# Nanobody variants against a DUF1850 domain-containing protein

Target, a DUF1850 domain-containing protein from Halobacteriales: MTHVSPRIGTERADTGERIITQPVENGTAVALEYTHSVEKSRVYDGYTVRGEKLAMTRMEFESYGWGLPADANVTREDGHLVSHPEGSFAELSVSPGEIAGHRLHVGDRTYDLVERSNGTSVRIYVERESPLDSLP

Starting nanobody (both chains numbered sequentially): QVQLQESGGGLVQPGGSLRLSCAASGSISSLDTLGWYRQAPGKQREPVAISLPQGIIEYAEPVKGRFTISRDNAQNKVYLQMNSLKPEDTAVYYCWLLRAGRGQESWGQGTQVTVSS

In silico complex, binder last:
């Protein structure tokens, strides 16, 4: 059976203007990356495309030199604490800021949300490709 | 946007205890990351205790064994139990929230804790 190809859509919350359309597959990695306002360190919220949702895969924060809890669902990588929360979202709702420097990763592509949205709030979601949009 | 409001600060003698509370204006989910930061006079704001999803909790080294973070998601509250307080714990304490899927931090206005004899 032919499946309609998924894609990541991103639009401005105030106008509905589409600012990103990126073809994807189930399993494509999606991530929000930004700078913590006080620590000035990287925060990374990772997801994967699963159907019409974004399933959480990992969260990375600066490690403060702590011991790990007894729950083994946490690792430490390059000075960051990496956890693997369970959950999914039909959409992400982001208010990009110049200081935080929000970026959206879709597979191996990276989008500067601050520039793309001109600083306005955006919604990020998985949608089905229209038959018209599948043309080269 | 979620608003955060701290309470429970005050003046206490060394060795004393305080319990800080933080009320959120919106729902807190088990997927959210919450925490407490502090800022002493003349210093940068620093993390104290962070509650990550799935019950993962990290404490800054100077407060380990003395401070305990907890959350009540049903009541949209976060707590910091502070025991065996020392003069170096004197600071403004801030509640902090990072909501899952938002990529945006929320901060409270802070509550003063002063530890002095």
């Amino acid at each position: 059976m032919t499946h309609v190809s998924p894609r990541i859509g991103t639009e401005r919350a105030d106008t509905g203007e589409r600012i990103i359309t990126q073809p994807v597959e189930n399993g494509t990695a999606v991530a929000l990356e930004y700078t913590h306002s006080v620590e000035k360190s990287r925060v990374y919220d990772g997801y994967t495309v699963r159907g019409e949702k974004l399933a959480m895969t990992r969260m990375e924060f600066e490690s403060y030199g702590w011991g790990l809890p007894a729950d083994a669902n946490v690792t430490r990588e390059d000075g960051h604490l990496v956890s693997h929360p369970e959950g999914s979202f039909a959409e992400l709702s982001v208010s990009p800021g110049e200081i935080a420097g929000h970026r959206l990763h879709v597979g191996d592509r990276t989008y500067d949300l601050v520039e793309r949205s001109n600083g306005t709030s955006v919604r990020i979601y998985v949608e089905r490709e229209s038959p018209l949009d599948s043309l080269p | 946007q979620v608003q955060l409001q701290e309470s429970g600060g005050g003046l206490v003698q060394p060795g004393g205890s305080l319990r800080l509370s933080c009320a959120a204006s919106g729902s807190i989910s088990s997927l959210d990351t919450l925490g407490w930061y502090r800022q002493a006079p003349g210093k940068q704001r620093e993390p104290v205790a962070i509650s990550l999803p799935q019950g993962i909790i990290e404490y800054a080294e100077p407060v380990k064994g003395r401070f305990t973070i907890s959350r009540d998601n049903a009541q949209n509250k976060v707590y910091l139990q502070m025991n065996s307080l020392k003069p170096e714990d004197t600071a403004v304490y801030y509640c902090w929230l990072l909501r899952a899927g938002r990529g945006q931090e929320s901060w409270g206005q802070g509550t003063q804790v002063t530890v002095s004899s």

All structures and effects on binding were predicted by computer, and none was measured.

Round 1. L31F+G101W+R102Y put three aromatic residues into CDR1 and CDR3 of the starting nanobody, the first parent. L31 had touched target M56, while G101 shared a backbone hydrogen bond with target S93 and R102 lay against the same serine. Predicted affinity fell. The variant could not be placed reliably on the target, possibly because of the added bulk.

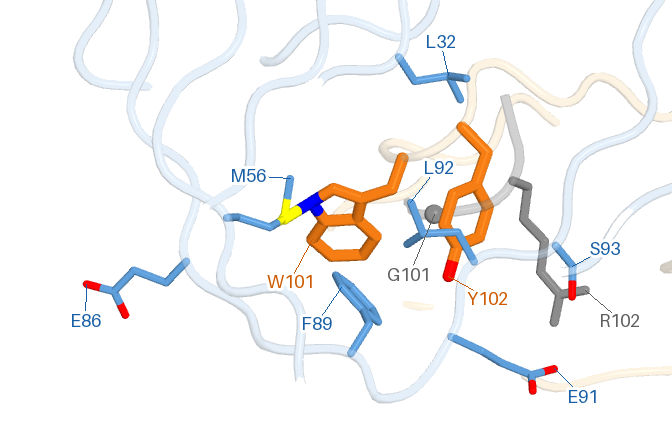
G101W+R102Y near target M56, F89 and S93, with old side chains in gray, new ones in orange and target residues in blue. In every panel, a dashed line is a polar contact in that particular model; the description keeps to bonds found in a majority of the models.

Round 2. R102I changed only the CDR3 arginine resting on target S93. The modelled interaction got weaker, and no dependable binding geometry emerged. A branched hydrophobic residue may suit this spot beside a serine less well than a flexible one with a polar tip.

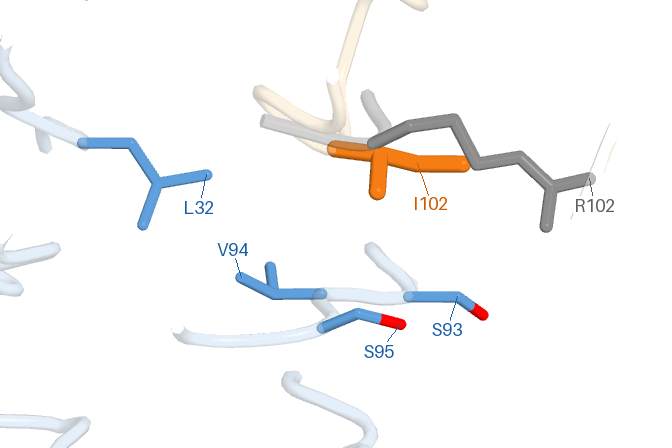
R102I beside target L32, S93, V94 and S95.

Round 3. G101L added a side chain where the CDR3 backbone paired with that of target S93. The replacement was predicted to diminish binding and left the nanobody's position uncertain. Approaching this target strand may require the small size or backbone freedom of glycine, which would also fit round 1.

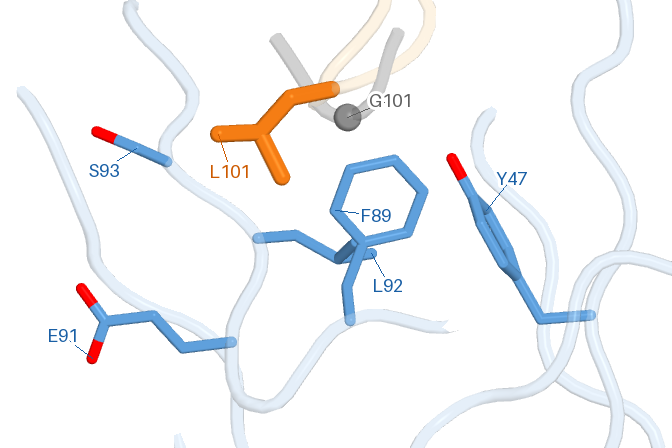
G101L laid onto the parent's pose, near target Y47, F89 and S93.

Round 4. A100Y exchanged a CDR3 methyl group touching target F89 for a phenol side chain. Predicted affinity dropped. With no trustworthy model of the complex, a lack of room for the ring is only a plausible explanation.

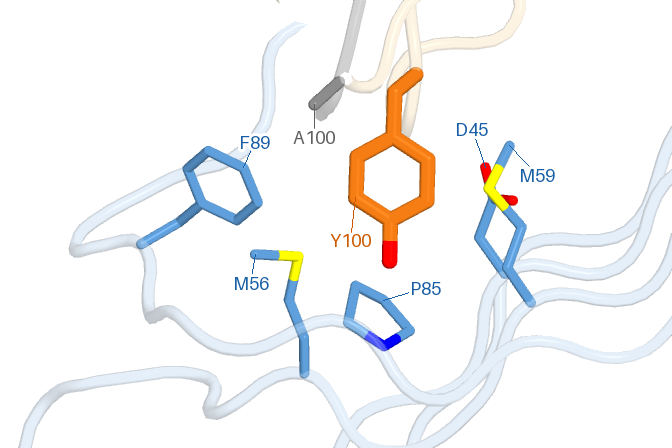
A100Y among target D45, M56, M59 and F89.

Round 5. P53V+Q104D+E105D altered CDR2 and CDR3. P53 had contacted target M59 and P85, Q104 had grazed target S95, and E105 had lain against target H36 while hydrogen-bonding to the side chain and backbone of S37. The set was predicted to be damaging and gave no clear binding mode. The shorter D105 might fail to reach target S37, but its effect was not isolated.

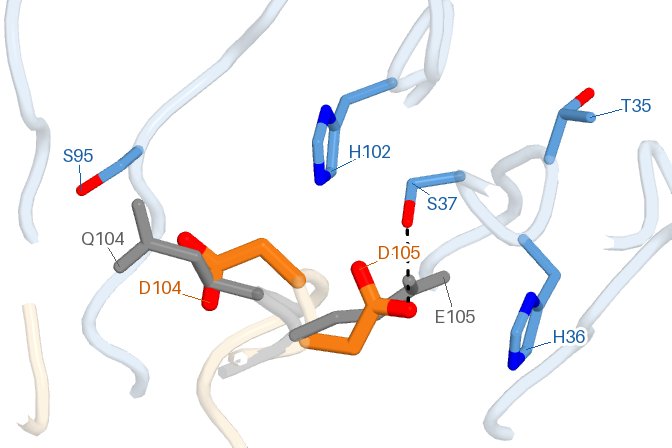
Q104D+E105D near target H36, S37, S95 and H102.

Round 6. G103A added a methyl group to a CDR3 residue whose backbone hydrogen-bonded to target H102. Predicted affinity rose sharply, and the variant became the parent. A103 kept that bond and settled against target L32 and Y34. Elsewhere, contacts shifted, with binder L31 moving from target M56 to G87 and binder W96 reaching target F61. The methyl probably filled a small hydrophobic space on the target's strands and may also have steadied the loop.

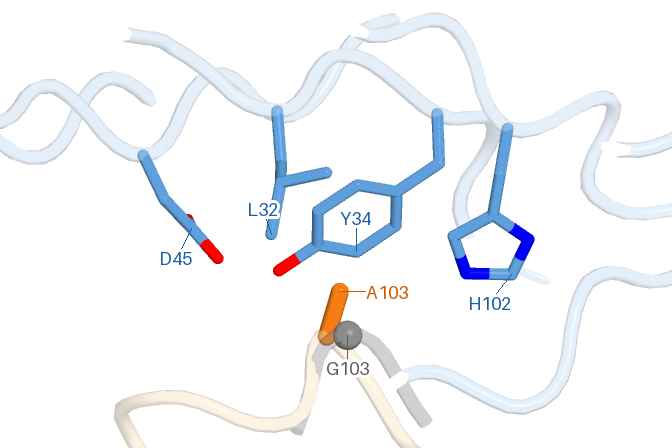
G103A with target L32, Y34, D45 and H102.

Round 7. A103K placed a long, charged side chain where alanine met target L32, Y34 and H102. The modelled interaction got much weaker, and the nanobody no longer had a well-defined placement. A space that suited a methyl group was probably too tight and too nonpolar for lysine.

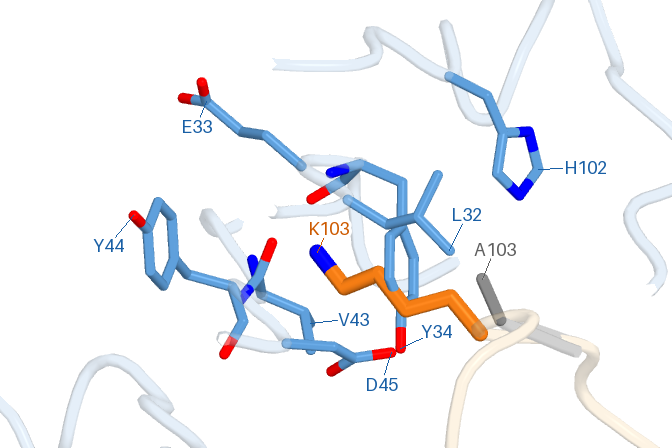
A103K laid onto the parent's pose, near target L32, Y34, D45 and H102.

Round 8. Q54D+E58L+L98Q changed two CDR2 residues and one in CDR3. Q54 had hydrogen-bonded to the backbone of target H84, E58 had touched target W66 and formed a salt bridge with R76, and L98 had rested on target Y34, M59 and F61. Predicted affinity fell steeply. The nanobody adopted a different pose, with D54 at target Y34, S37 and H102, L58 on target M56, F89 and L92, and Q98 hardly engaged. Losing the hydrophobic L98 may have contributed, though the three effects could not be separated.

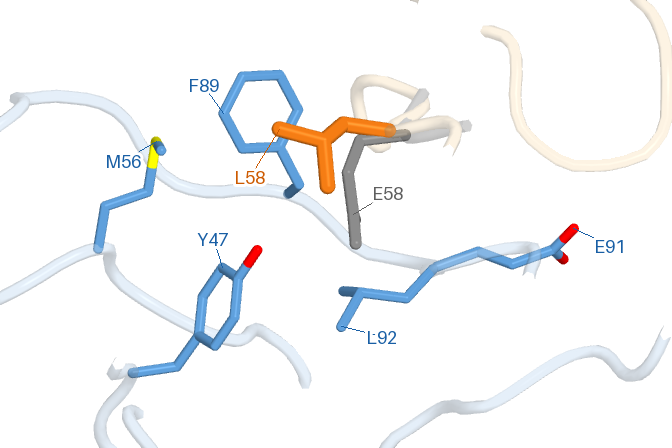
E58L with the parent laid onto the new pose, near target M56, F89 and L92.

Round 9. E58D shortened the CDR2 acid that contacted target W66 and R76. It was predicted to be tolerated, with no clear gain, so the parent stayed. D58 hydrogen-bonded to the backbone of target G67 and L68 and touched P69, while binder T33, W96 and L98 lost contact with target F61. The new bonds may have roughly offset the lost salt bridge and packing.

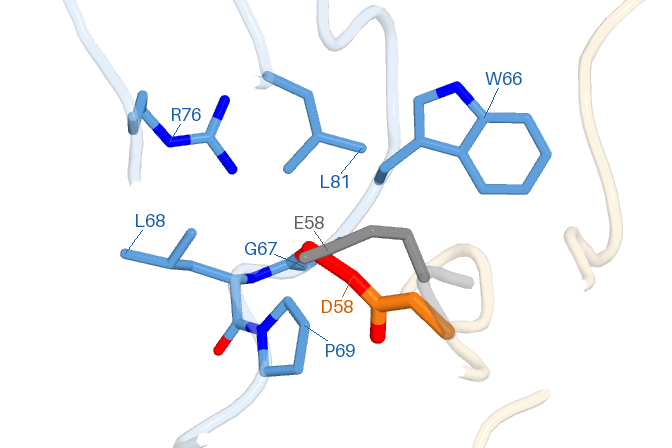
E58D with target W66, G67, L68, P69 and R76.

Round 10. L52A trimmed a CDR2 leucine that only brushed target L81 and S83. This was predicted to diminish binding greatly. A52 scarcely reached target F61, binder P47 and I50 lost target W66, and binder L98 lost target M59. The leucine's own contacts do not explain so large an effect, but it may have supported its neighbours.

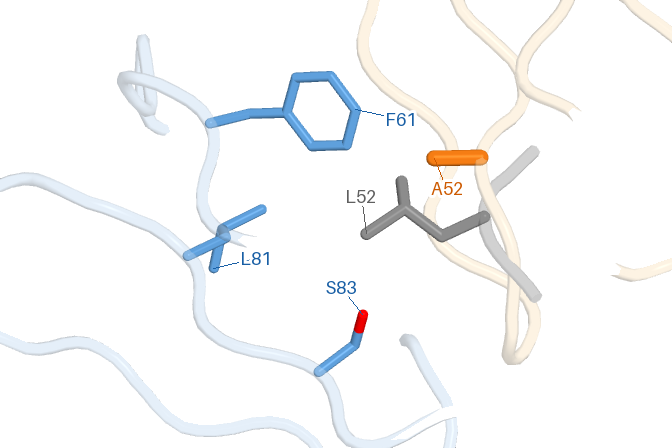
L52A near target F61, L81 and S83.

Round 11. L98G removed the CDR3 side chain lying on target Y34, M59 and F61. The modelled interaction became far weaker, with no reliable structure for the complex. This aromatic and methionine patch probably needs a hydrophobic partner to cover it.

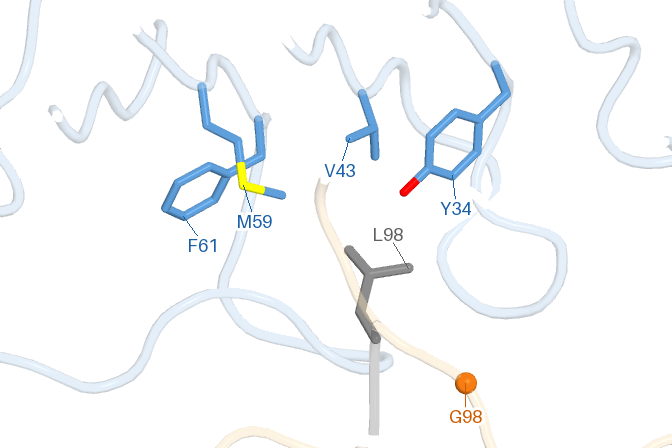
L98G facing target Y34, V43, M59 and F61.

Round 12. T33V+P53N+E58D combined a CDR1 replacement with two in CDR2. T33 had touched target F61, P53 target P85, and E58 target W66 and R76. The combination was predicted to be advantageous and became the parent. V33 contacted both target M59 and F61, N53 kept target P85 and added a hydrogen bond to S83, and D58 lay against target W66 and L68. Since E58D alone had been neutral, the gain may have come from valine's nonpolar fit, asparagine's new bond or the replacements acting together.

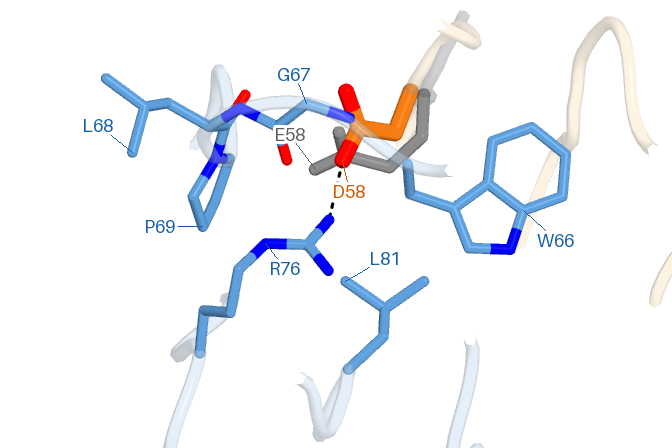
E58D beside target W66, L68, R76 and L81.

Round 13. Y59D swapped a CDR2 tyrosine in marginal contact with target W66 for an acid. Predicted affinity was essentially unchanged, and the replacement was not kept. D59 merely skimmed target G67, suggesting that this side chain contributes little to the interface.

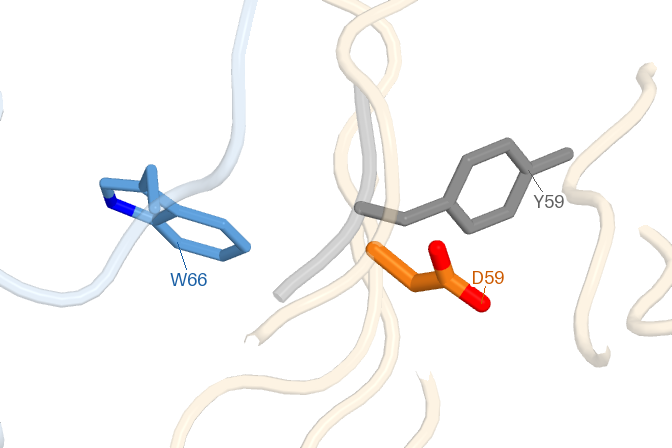
Y59D next to target W66.

Round 14. I56E put an acid in place of the CDR2 isoleucine on target N73 and V74. It was predicted to boost binding and was carried forward. E56 retained both contacts, reached target A72 and hydrogen-bonded to the backbone of N73, while binder Q54 gained packing against target H84. Glutamate probably suited this loop because its methylene groups could still pack while its tip accepted a hydrogen bond.

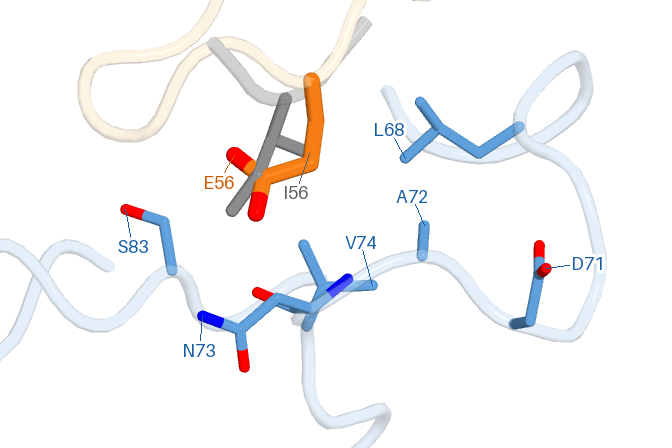
I56E alongside target A72, N73 and V74.

Round 15. I50L+I57K+D58R reshaped CDR2 and made it more positive. I50 had touched target Y64, I57 had grazed target L68, and D58 in this parent bonded to the backbone of target G65 and G67 while contacting W66 and L68. The modelled interaction weakened. L50 shifted to target W66, K57 found no lasting partner, and R58 lay on target W66, P69 and L81 without the backbone bonds. Binder E56 also lost its bond to target N73. These losses may explain the result, though no single replacement can be blamed.

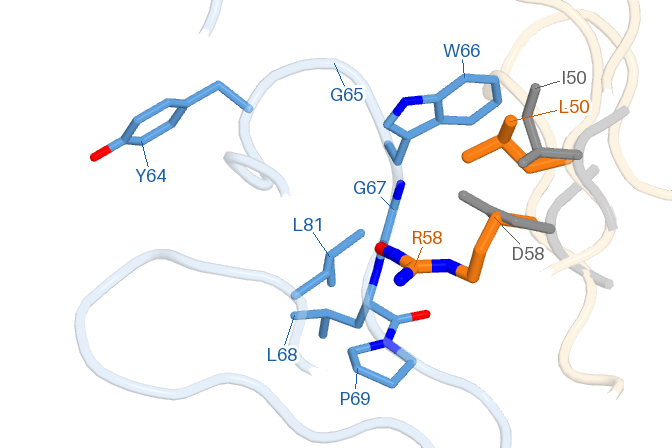
I50L+D58R near target Y64, G65, W66, G67 and P69.

Round 16. L31S made a small polar residue of the CDR1 leucine on target G87 and F89. Predicted affinity fell a long way. S31 instead touched target M56 and bonded to the backbone of E86, and binder Y37 and I50 lost their contacts with target Y64. The new hydrogen bond apparently could not make up for the lost hydrophobic packing.

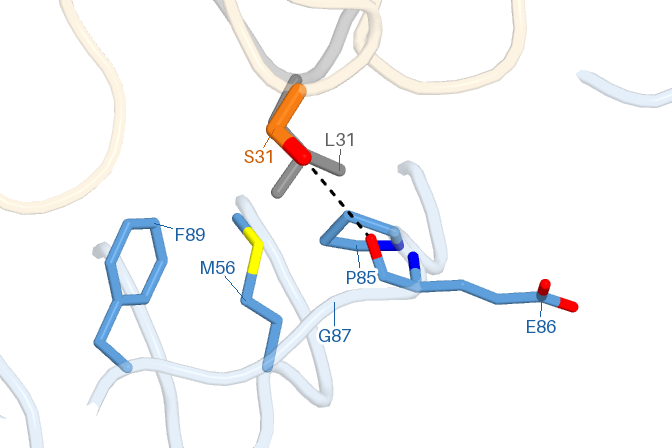
L31S among target M56, E86, G87 and F89.

Round 17. L98T put a shorter, polar residue at the CDR3 position covering target Y34, M59 and F61. It was predicted to be highly damaging. T98 hydrogen-bonded to target Y34 but no longer packed against the patch. As with glycine and glutamine here, the likely cost was the loss of nonpolar cover.

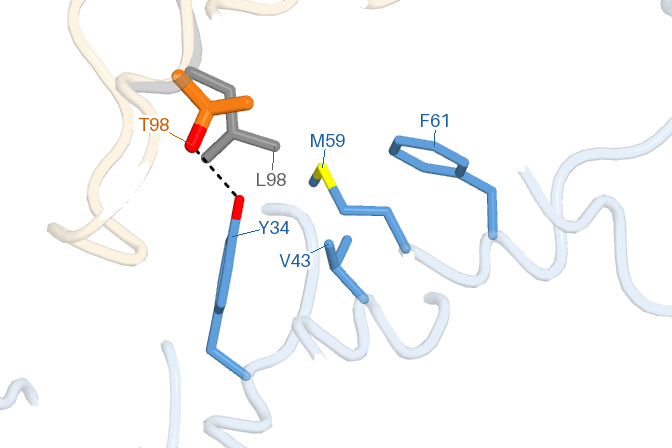
L98T facing target Y34, V43, M59 and F61.

Round 18. L31N+A100V+E105Q changed CDR1 and CDR3. L31 had contacted target G87 and F89, A100 target M56, and E105 target H36 and S37. The modelled interaction got much weaker. N31 moved to target M56 and the E86 backbone, V100 added target M59, and Q105 kept the bonds to target S37 and gained one to the T35 backbone. The resemblance of N31 to S31 points to the loss of leucine, but the other replacements may have contributed.

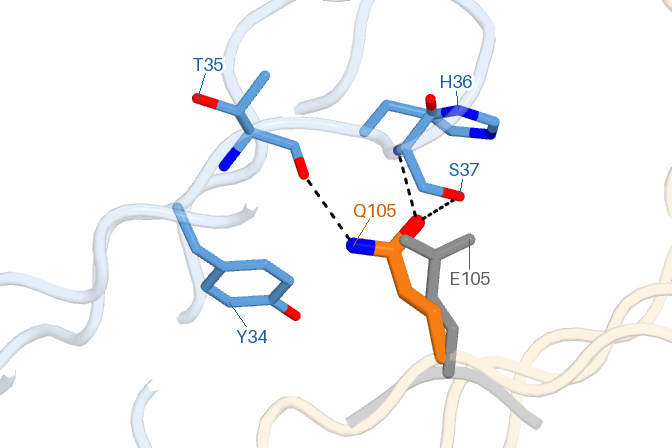
E105Q with target Y34, T35, H36 and S37.

The best design overall was that of round 14, which carried T33V+P53N+I56E+E58D+G103A. Its interface was modelled with confidence, and its predicted binding was far stronger than that of the starting nanobody.

Final sequence: QVQLQESGGGLVQPGGSLRLSCAASGSISSLDVLGWYRQAPGKQREPVAISLNQGEIDYAEPVKGRFTISRDNAQNKVYLQMNSLKPEDTAVYYCWLLRAGRAQESWGQGTQVTVSS

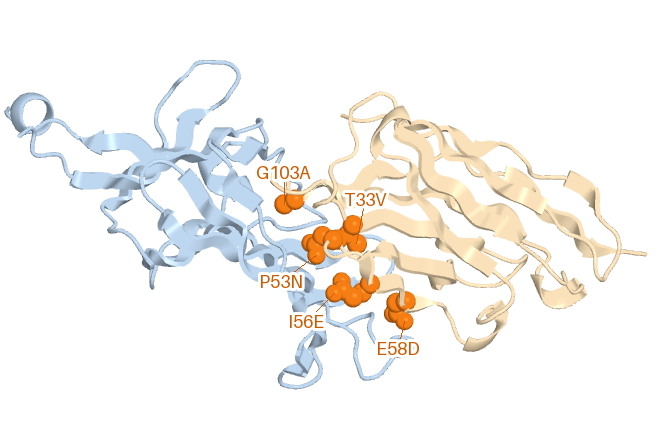
The final complex, with the target in pale blue, the nanobody in pale orange and side chains that differ from the start as orange spheres.

Against this target, the predictions favored closely fitted hydrophobic side chains on the strands: leucine at binder position 98 over target Y34, M59 and F61, leucine at 31 against target G87 and F89, and alanine at 103 against target L32 and Y34. Along the target's loops they favored acids able to bond to the backbone, with glutamate at binder position 56 and either aspartate or glutamate at 58. Binder V33 and N53 were favored as part of a combination, and L52 mattered despite little direct contact. The best model also retained the bonds from binder G101 to target S93 and from E105 to target S37, along with the untested framework contacts of Y37, R45, P47 and W107 around target H36 to E39.

The predictions argued against small or polar residues at binder positions 31 and 98, bulky ones at 100, 101 and 103, isoleucine at 102 and trimming L52. More tentatively, they also disfavored added positive charge in CDR2.